# Substitutions in a minibinder against a cupin type-2 domain-containing protein

The target is a cupin type-2 domain-containing protein.

Target sequence: MSQFEKRFVHDEDLTWETVGEGLRRKIMSYDNNVMMVKVAFEKGAIGSLHSHYHTQISYVESGAFEITIEGKTEVLKQGDTYYIPPHIVHGAVALEAGVLVDVFAPFREDFV

Starting binder sequence: SYEEIALSYLYRLRRAKEPEEKIRLTDQAIAAYRKSDAPNRDEQIFDQQEYRAKVLEEIRAAQ

In silico complex, binder last:
């Protein structure tokens, strides 16, 4: 079933999709204006530096990450968040196996 | 590397104010990614093409 406009999302009903080396993604829910996904990283897995026009707010659900934003790197851990304005170059390295919850506005068309 | 070249255009794109400059930088980043072996090249090309289309629509709406 499509996650488009899904009101109630039970995590256990969803499956991970491999999207890179040590990287898996799970789309939780979205509409034209907003999207929430989870990205699971194996220890040492790299979310390569990139940018996009979507505004992004990310939450560390578990683990610890080196987050690089516009060339500045900080370590964030469970409970921490970071904010990516449009077109800001950013990336992540998992220091431990962990999960990032990413929220995009608008939705990432390339994910669906 | 072509990935580094692509990133340099993305860094410039964040400061671009004129639509024509946004189009040019986006095209240059896409071209560099196509020549690269970056793991995220296909995703980046898609995102930049989508943004390029949005900039073109903004130009048309302003005419």

All structures here are computed, and every effect on binding is a prediction that no experiment has tested.

## Design 1: R14→V

R14→V, in the binder's first helix, ranks worse than its parent, the starting design. Arginine forms a salt bridge with target E70 and lies against H87 and I88, whereas the valine variant has no reliable placement. Valine's short, branched side chain may reach this surface poorly or strain the helix.

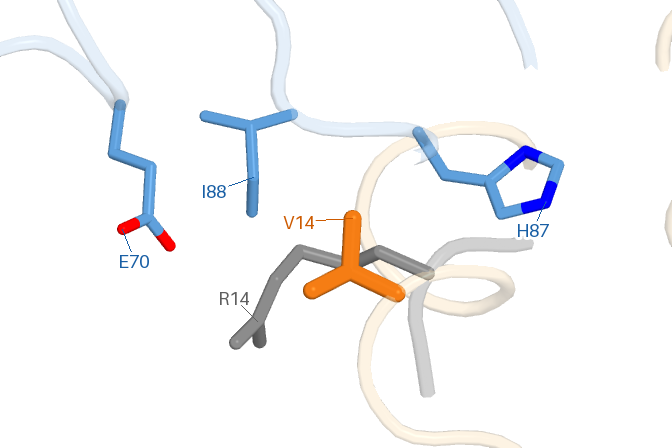
R14→V beside target E70, H87 and I88, with the old side chain gray, the new one orange and target residues blue. In every panel, a dashed line is a polar contact in that particular model; only those that persist from model to model count as bonds in the text.

## Design 2: E43→S

In helix 3, E43→S leaves predicted binding about the same, so the parent stays. Glutamate pairs with target R108 but also sits near the negative D110; serine makes no lasting contact. Losing an attraction and a repulsion together may roughly cancel.

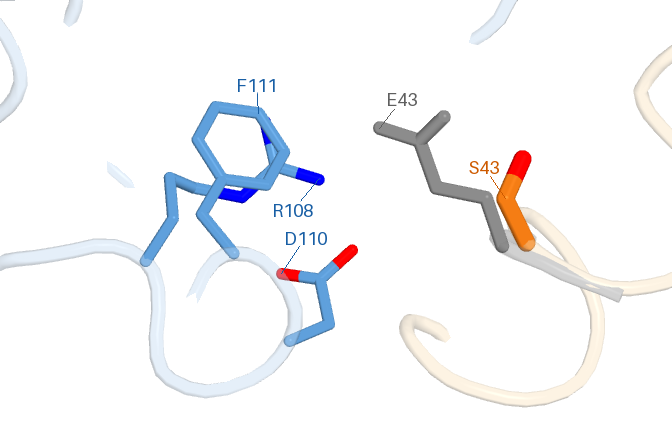
E43→S near target R108, D110 and F111.

## Design 3: Y11→V and E43→R

Combining Y11→V in helix 1 with E43→R in helix 3 is predicted to diminish binding greatly. The new pose is uncertain. Valine may lose tyrosine's packing against target E70 and V89, and arginine may repel target R108, but their effects cannot be separated.

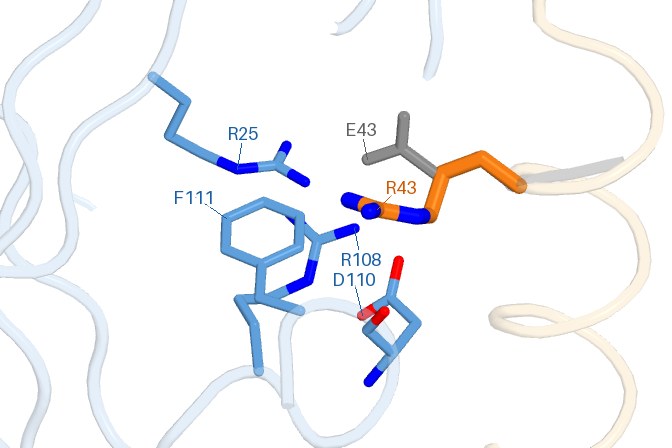
E43→R laid onto the parent's pose, near target R25, R108, D110 and F111.

## Design 4: L7→F

L7→F, in helix 1, is expected to enhance affinity, and this design becomes the parent. Leucine touches target L49, while phenylalanine reaches both L49 and V89, suggesting that the larger ring covers this hydrophobic patch better.

Other contacts shift too. Binder L13 now meets target H87, binder R15 forms a salt bridge with target E70, and binder Q44 gains a hydrogen bond to target S51. Meanwhile, binder Y11 leaves target V89, and binder R14 loses its E70 salt bridge and H87 packing.

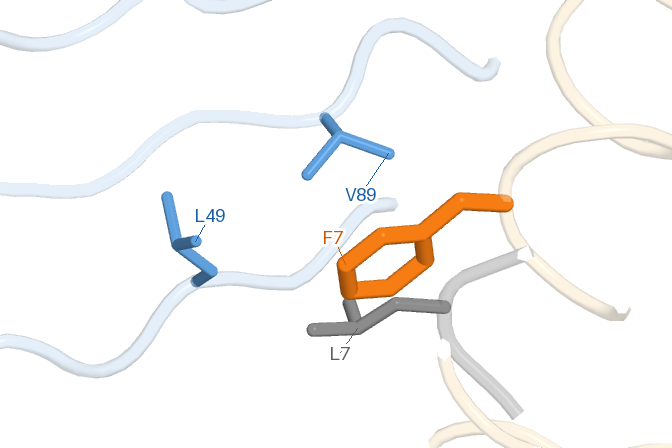
L7→F beside target L49 and V89.

## Design 5: L13→N and E50→H

With L13→N in helix 1 and E50→H in helix 3, the binder badly underperforms in silico. In the parent, L13 rests against target H87 and E50 against target Y53; the variant cannot be placed with confidence. Polar asparagine may replace leucine's nonpolar surface poorly, though histidine could also be responsible.

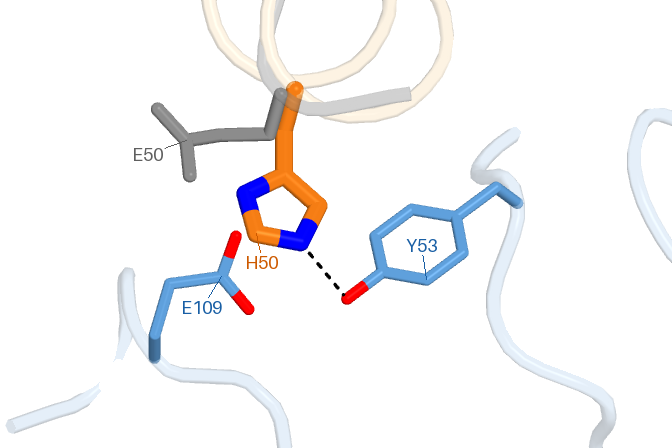
E50→H beside target Y53 and E109.

## Design 6: L13→F

On its own, L13→F ranks far worse. No dependable pose shows what replaces leucine's contact with target H87. Since phenylalanine is also hydrophobic, the position probably depends on size and shape as well.

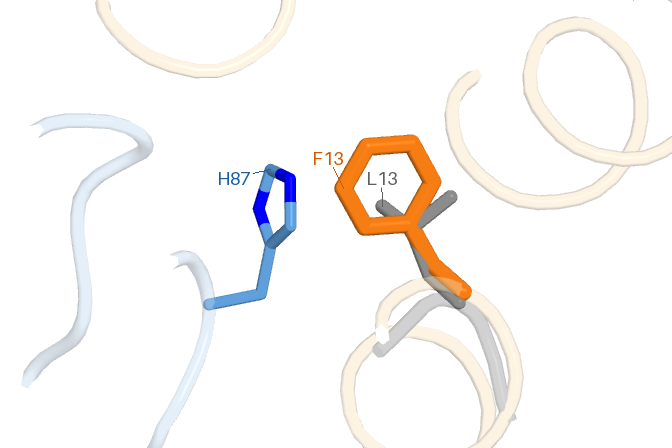
L13→F overlaid on the parent's pose, beside target H87.

## Design 7: Y11→V and Q48→M

Pairing Y11→V with Q48→M in helix 3 is expected to reduce affinity sharply. The parent's Y11 only grazes target E70, while its Q48 hydrogen bonds to target H87. Methionine lacks the amide for that bond, a plausible cost, but the pose is unresolved and valine may contribute.

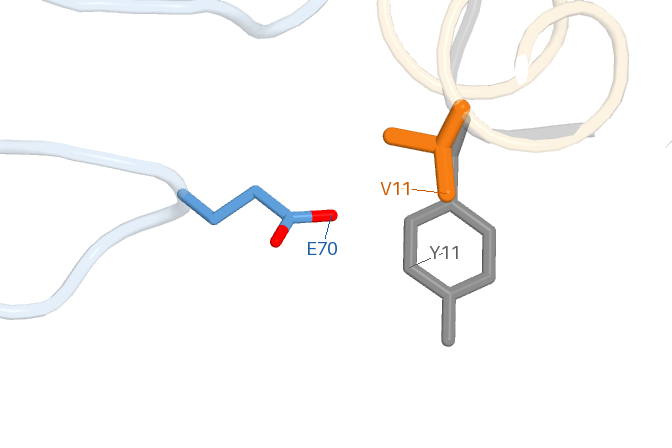
Y11→V laid onto the parent's pose, near target E70.

## Design 8: N40→K

A binder carrying the loop substitution N40→K is predicted to bind much more weakly. Asparagine hydrogen bonds to the backbone of target L49. Such bonds need close geometric matching, which the long, flexible lysine probably cannot supply, although its own placement is uncertain.

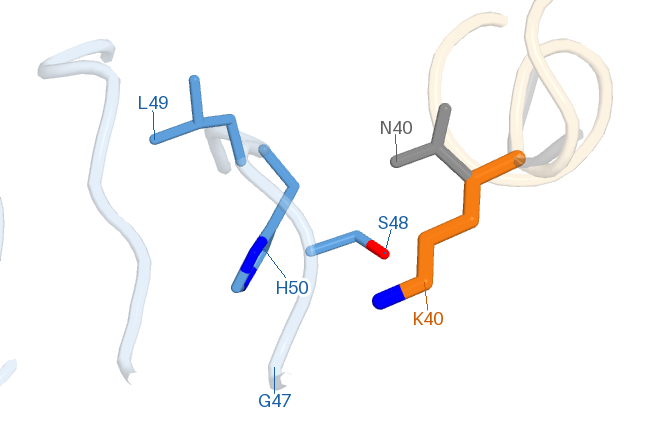
N40→K overlaid on the parent's pose, alongside target G47, S48, L49 and H50.

## Design 9: E50→Y

E50→Y, in helix 3, underperforms in silico by a wide margin. Glutamate lies against target Y53, close to the like-charged E109. Removing that repulsion might seem helpful, yet the variant finds no convincing pose. The ring may be too bulky, but the contacts do not settle the cause.

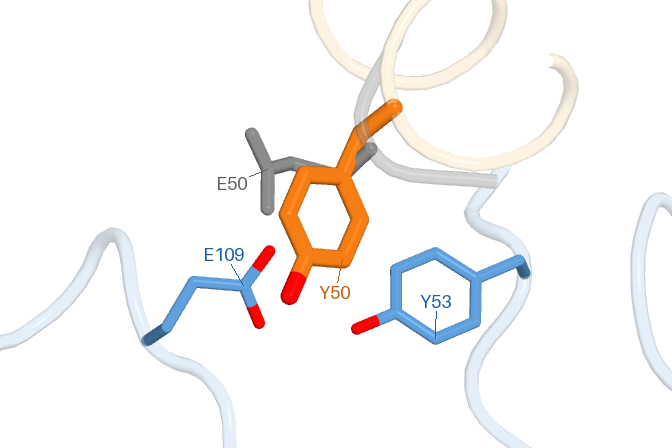
E50→Y beside target Y53 and E109.

## Design 10: F7→L and E50→D

Together, F7→L and E50→D rank far worse, with no trustworthy pose. The reversion removes the ring spanning target L49 and V89, while aspartate keeps the charge but shortens the side chain facing target Y53. This variant differs from the starting design only at position 50 and falls further behind the parent, which suggests that glutamate's length matters.

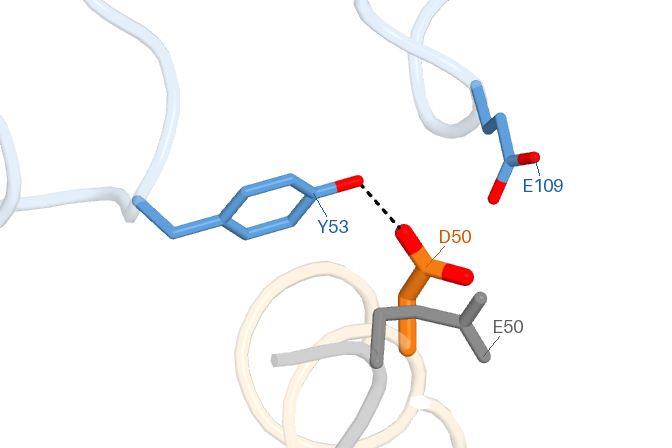
E50→D near target Y53 and E109.

## Design 11: R15→E

The charge reversal R15→E, in helix 1, is predicted to diminish binding. Arginine forms a salt bridge with target E70, so glutamate likely turns an attraction into a repulsion. The modeled complex is too uncertain to confirm this.

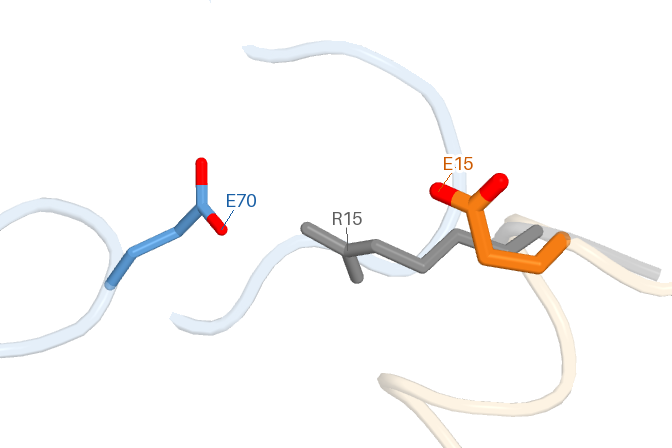
R15→E beside target E70.

## Design 12: L13→R and D47→N

A large reduction in affinity is expected from L13→R in helix 1 with D47→N in helix 3. The parent's D47 packs against target H52 and hydrogen bonds to the backbone of Y53. Neutral asparagine may accept that bond less well, and arginine puts a long, charged chain where leucine meets target H87. Either could explain the poorly defined complex.

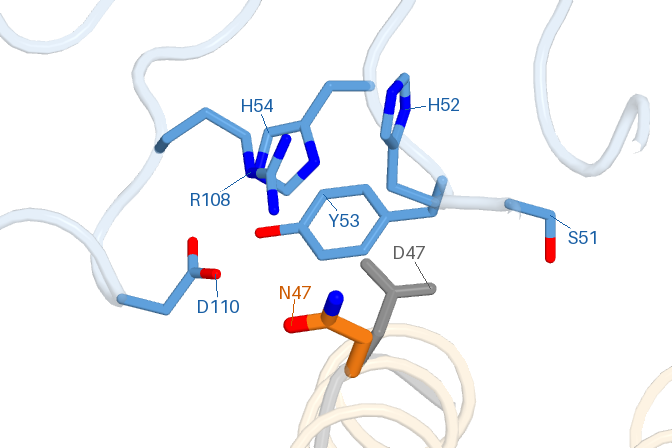
D47→N laid onto the parent's pose, near target S51 through H54, R108 and D110.

## Design 13: D47→W

D47→W alone is predicted to diminish binding severely, and no clear pose emerges. Tryptophan cannot accept a backbone hydrogen bond as aspartate does, and its large ring probably crowds target H52 and Y53.

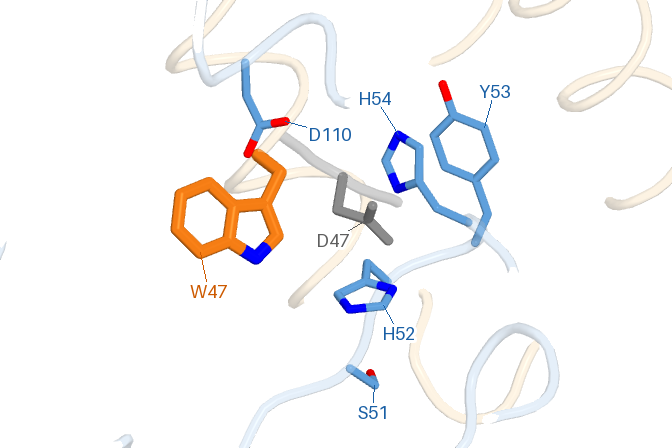
D47→W beside target S51 through H54 and D110.

## Design 14: E3→Y and D47→T

The design with E3→Y in helix 1 and D47→T ranks much worse. Binder E3 only brushes target L49, so suspicion falls on threonine, which may not reach the target's Y53 backbone. Neither substitution is tested alone, however, and their new contacts are unclear.

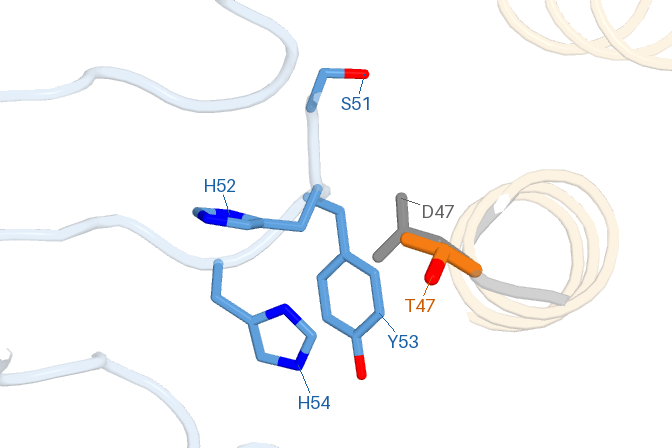
D47→T overlaid on the parent's pose, alongside target S51 through H54.

## Design 15: R14→E and K54→L

R14→E in helix 1 with K54→L in helix 3 is predicted to boost binding greatly, and both join F7 in the new parent. R14 touches only target I88, having lost its salt bridge in design 4, whereas E14 meets both P85 and I88. L54 keeps lysine's contact with target Y53, and its nonpolar surface may suit the aromatic ring better.

Elsewhere, binder L10 gains target H87, and binder Y11 gains target I88 and V89. Binder F7 leaves target L49, and binder F46 leaves target D110. Helix 1 may sit more snugly along the target's P85 to V89 loop, but neither substitution can take sole credit.

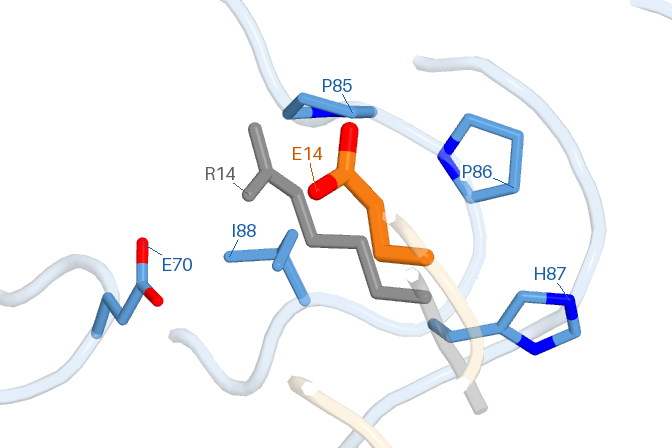
R14→E near target E70, P85, P86, H87 and I88.

## Design 16: Y11→R and Q48→G

Adding Y11→R in helix 1 and Q48→G in helix 3 gives a design predicted to bind far more weakly, so neither is kept. Arginine retains contact with target E70 and adds a salt bridge, but gives up tyrosine's packing against I88 and V89. Glycine loses the hydrogen bond to target H87 and may loosen the helix. The new charge pair apparently cannot offset the combined losses.

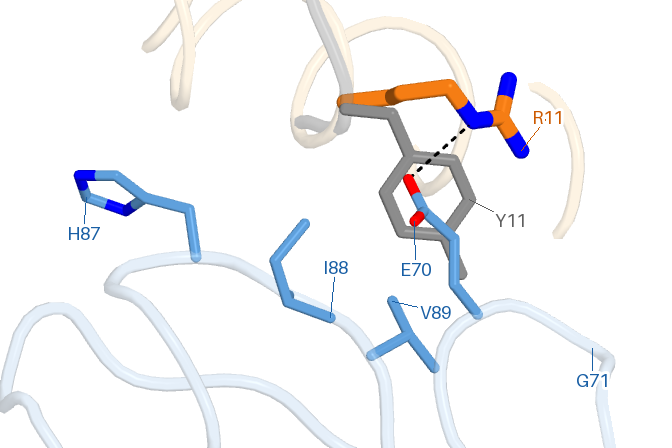
Y11→R near target E70, G71, H87, I88 and V89.

## What this target wants from a binder

The best overall is design 15, which carries L7→F, R14→E and K54→L. It ranks far better than the starting design, and its interface is modeled with confidence.

Final binder sequence: SYEEIAFSYLYRLERAKEPEEKIRLTDQAIAAYRKSDAPNRDEQIFDQQEYRALVLEEIRAAQ

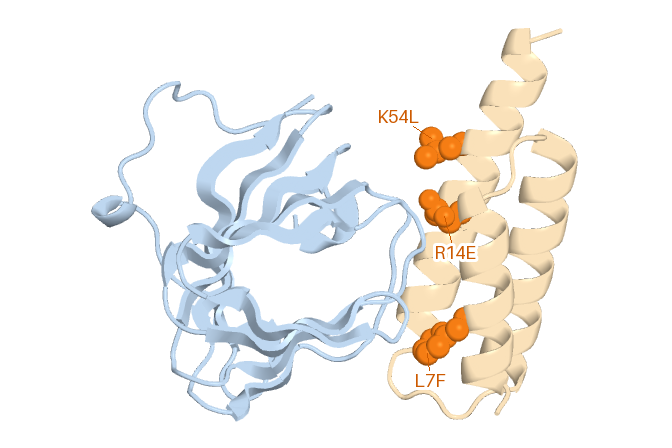
The final complex, with the target pale blue, the binder pale orange and the side chains from L7→F, R14→E and K54→L as orange spheres.

The predictions favor a first helix that packs along the target's P85 to V89 loop, using aromatic rings at binder positions 7 and 11 and leucines at 10 and 13. At position 15, near target E70, arginine is preferred to glutamate. Glutamate at 14 and leucine at 54 are favored as a pair.

Along the target's L49 to Y53 loop, the models favor polar side chains that hydrogen bond to the backbone, supplied by binder N40, Q44 and D47. Binder Q48 adds a hydrogen bond to target H87, while binder E50, Y51 and L54 gather around target Y53. Support for L10, Q44 and Y51 comes from contacts alone, and Y11 and Q48 change only in double substitutions. Binder position 43 tolerates serine.

The predictions argue against bulky rings at binder positions 13, 47 and 50, valine at 14 and lysine at 40. Overall, they favor preserving close packing and backbone hydrogen bonds, even where a substitution promises a better match of charges.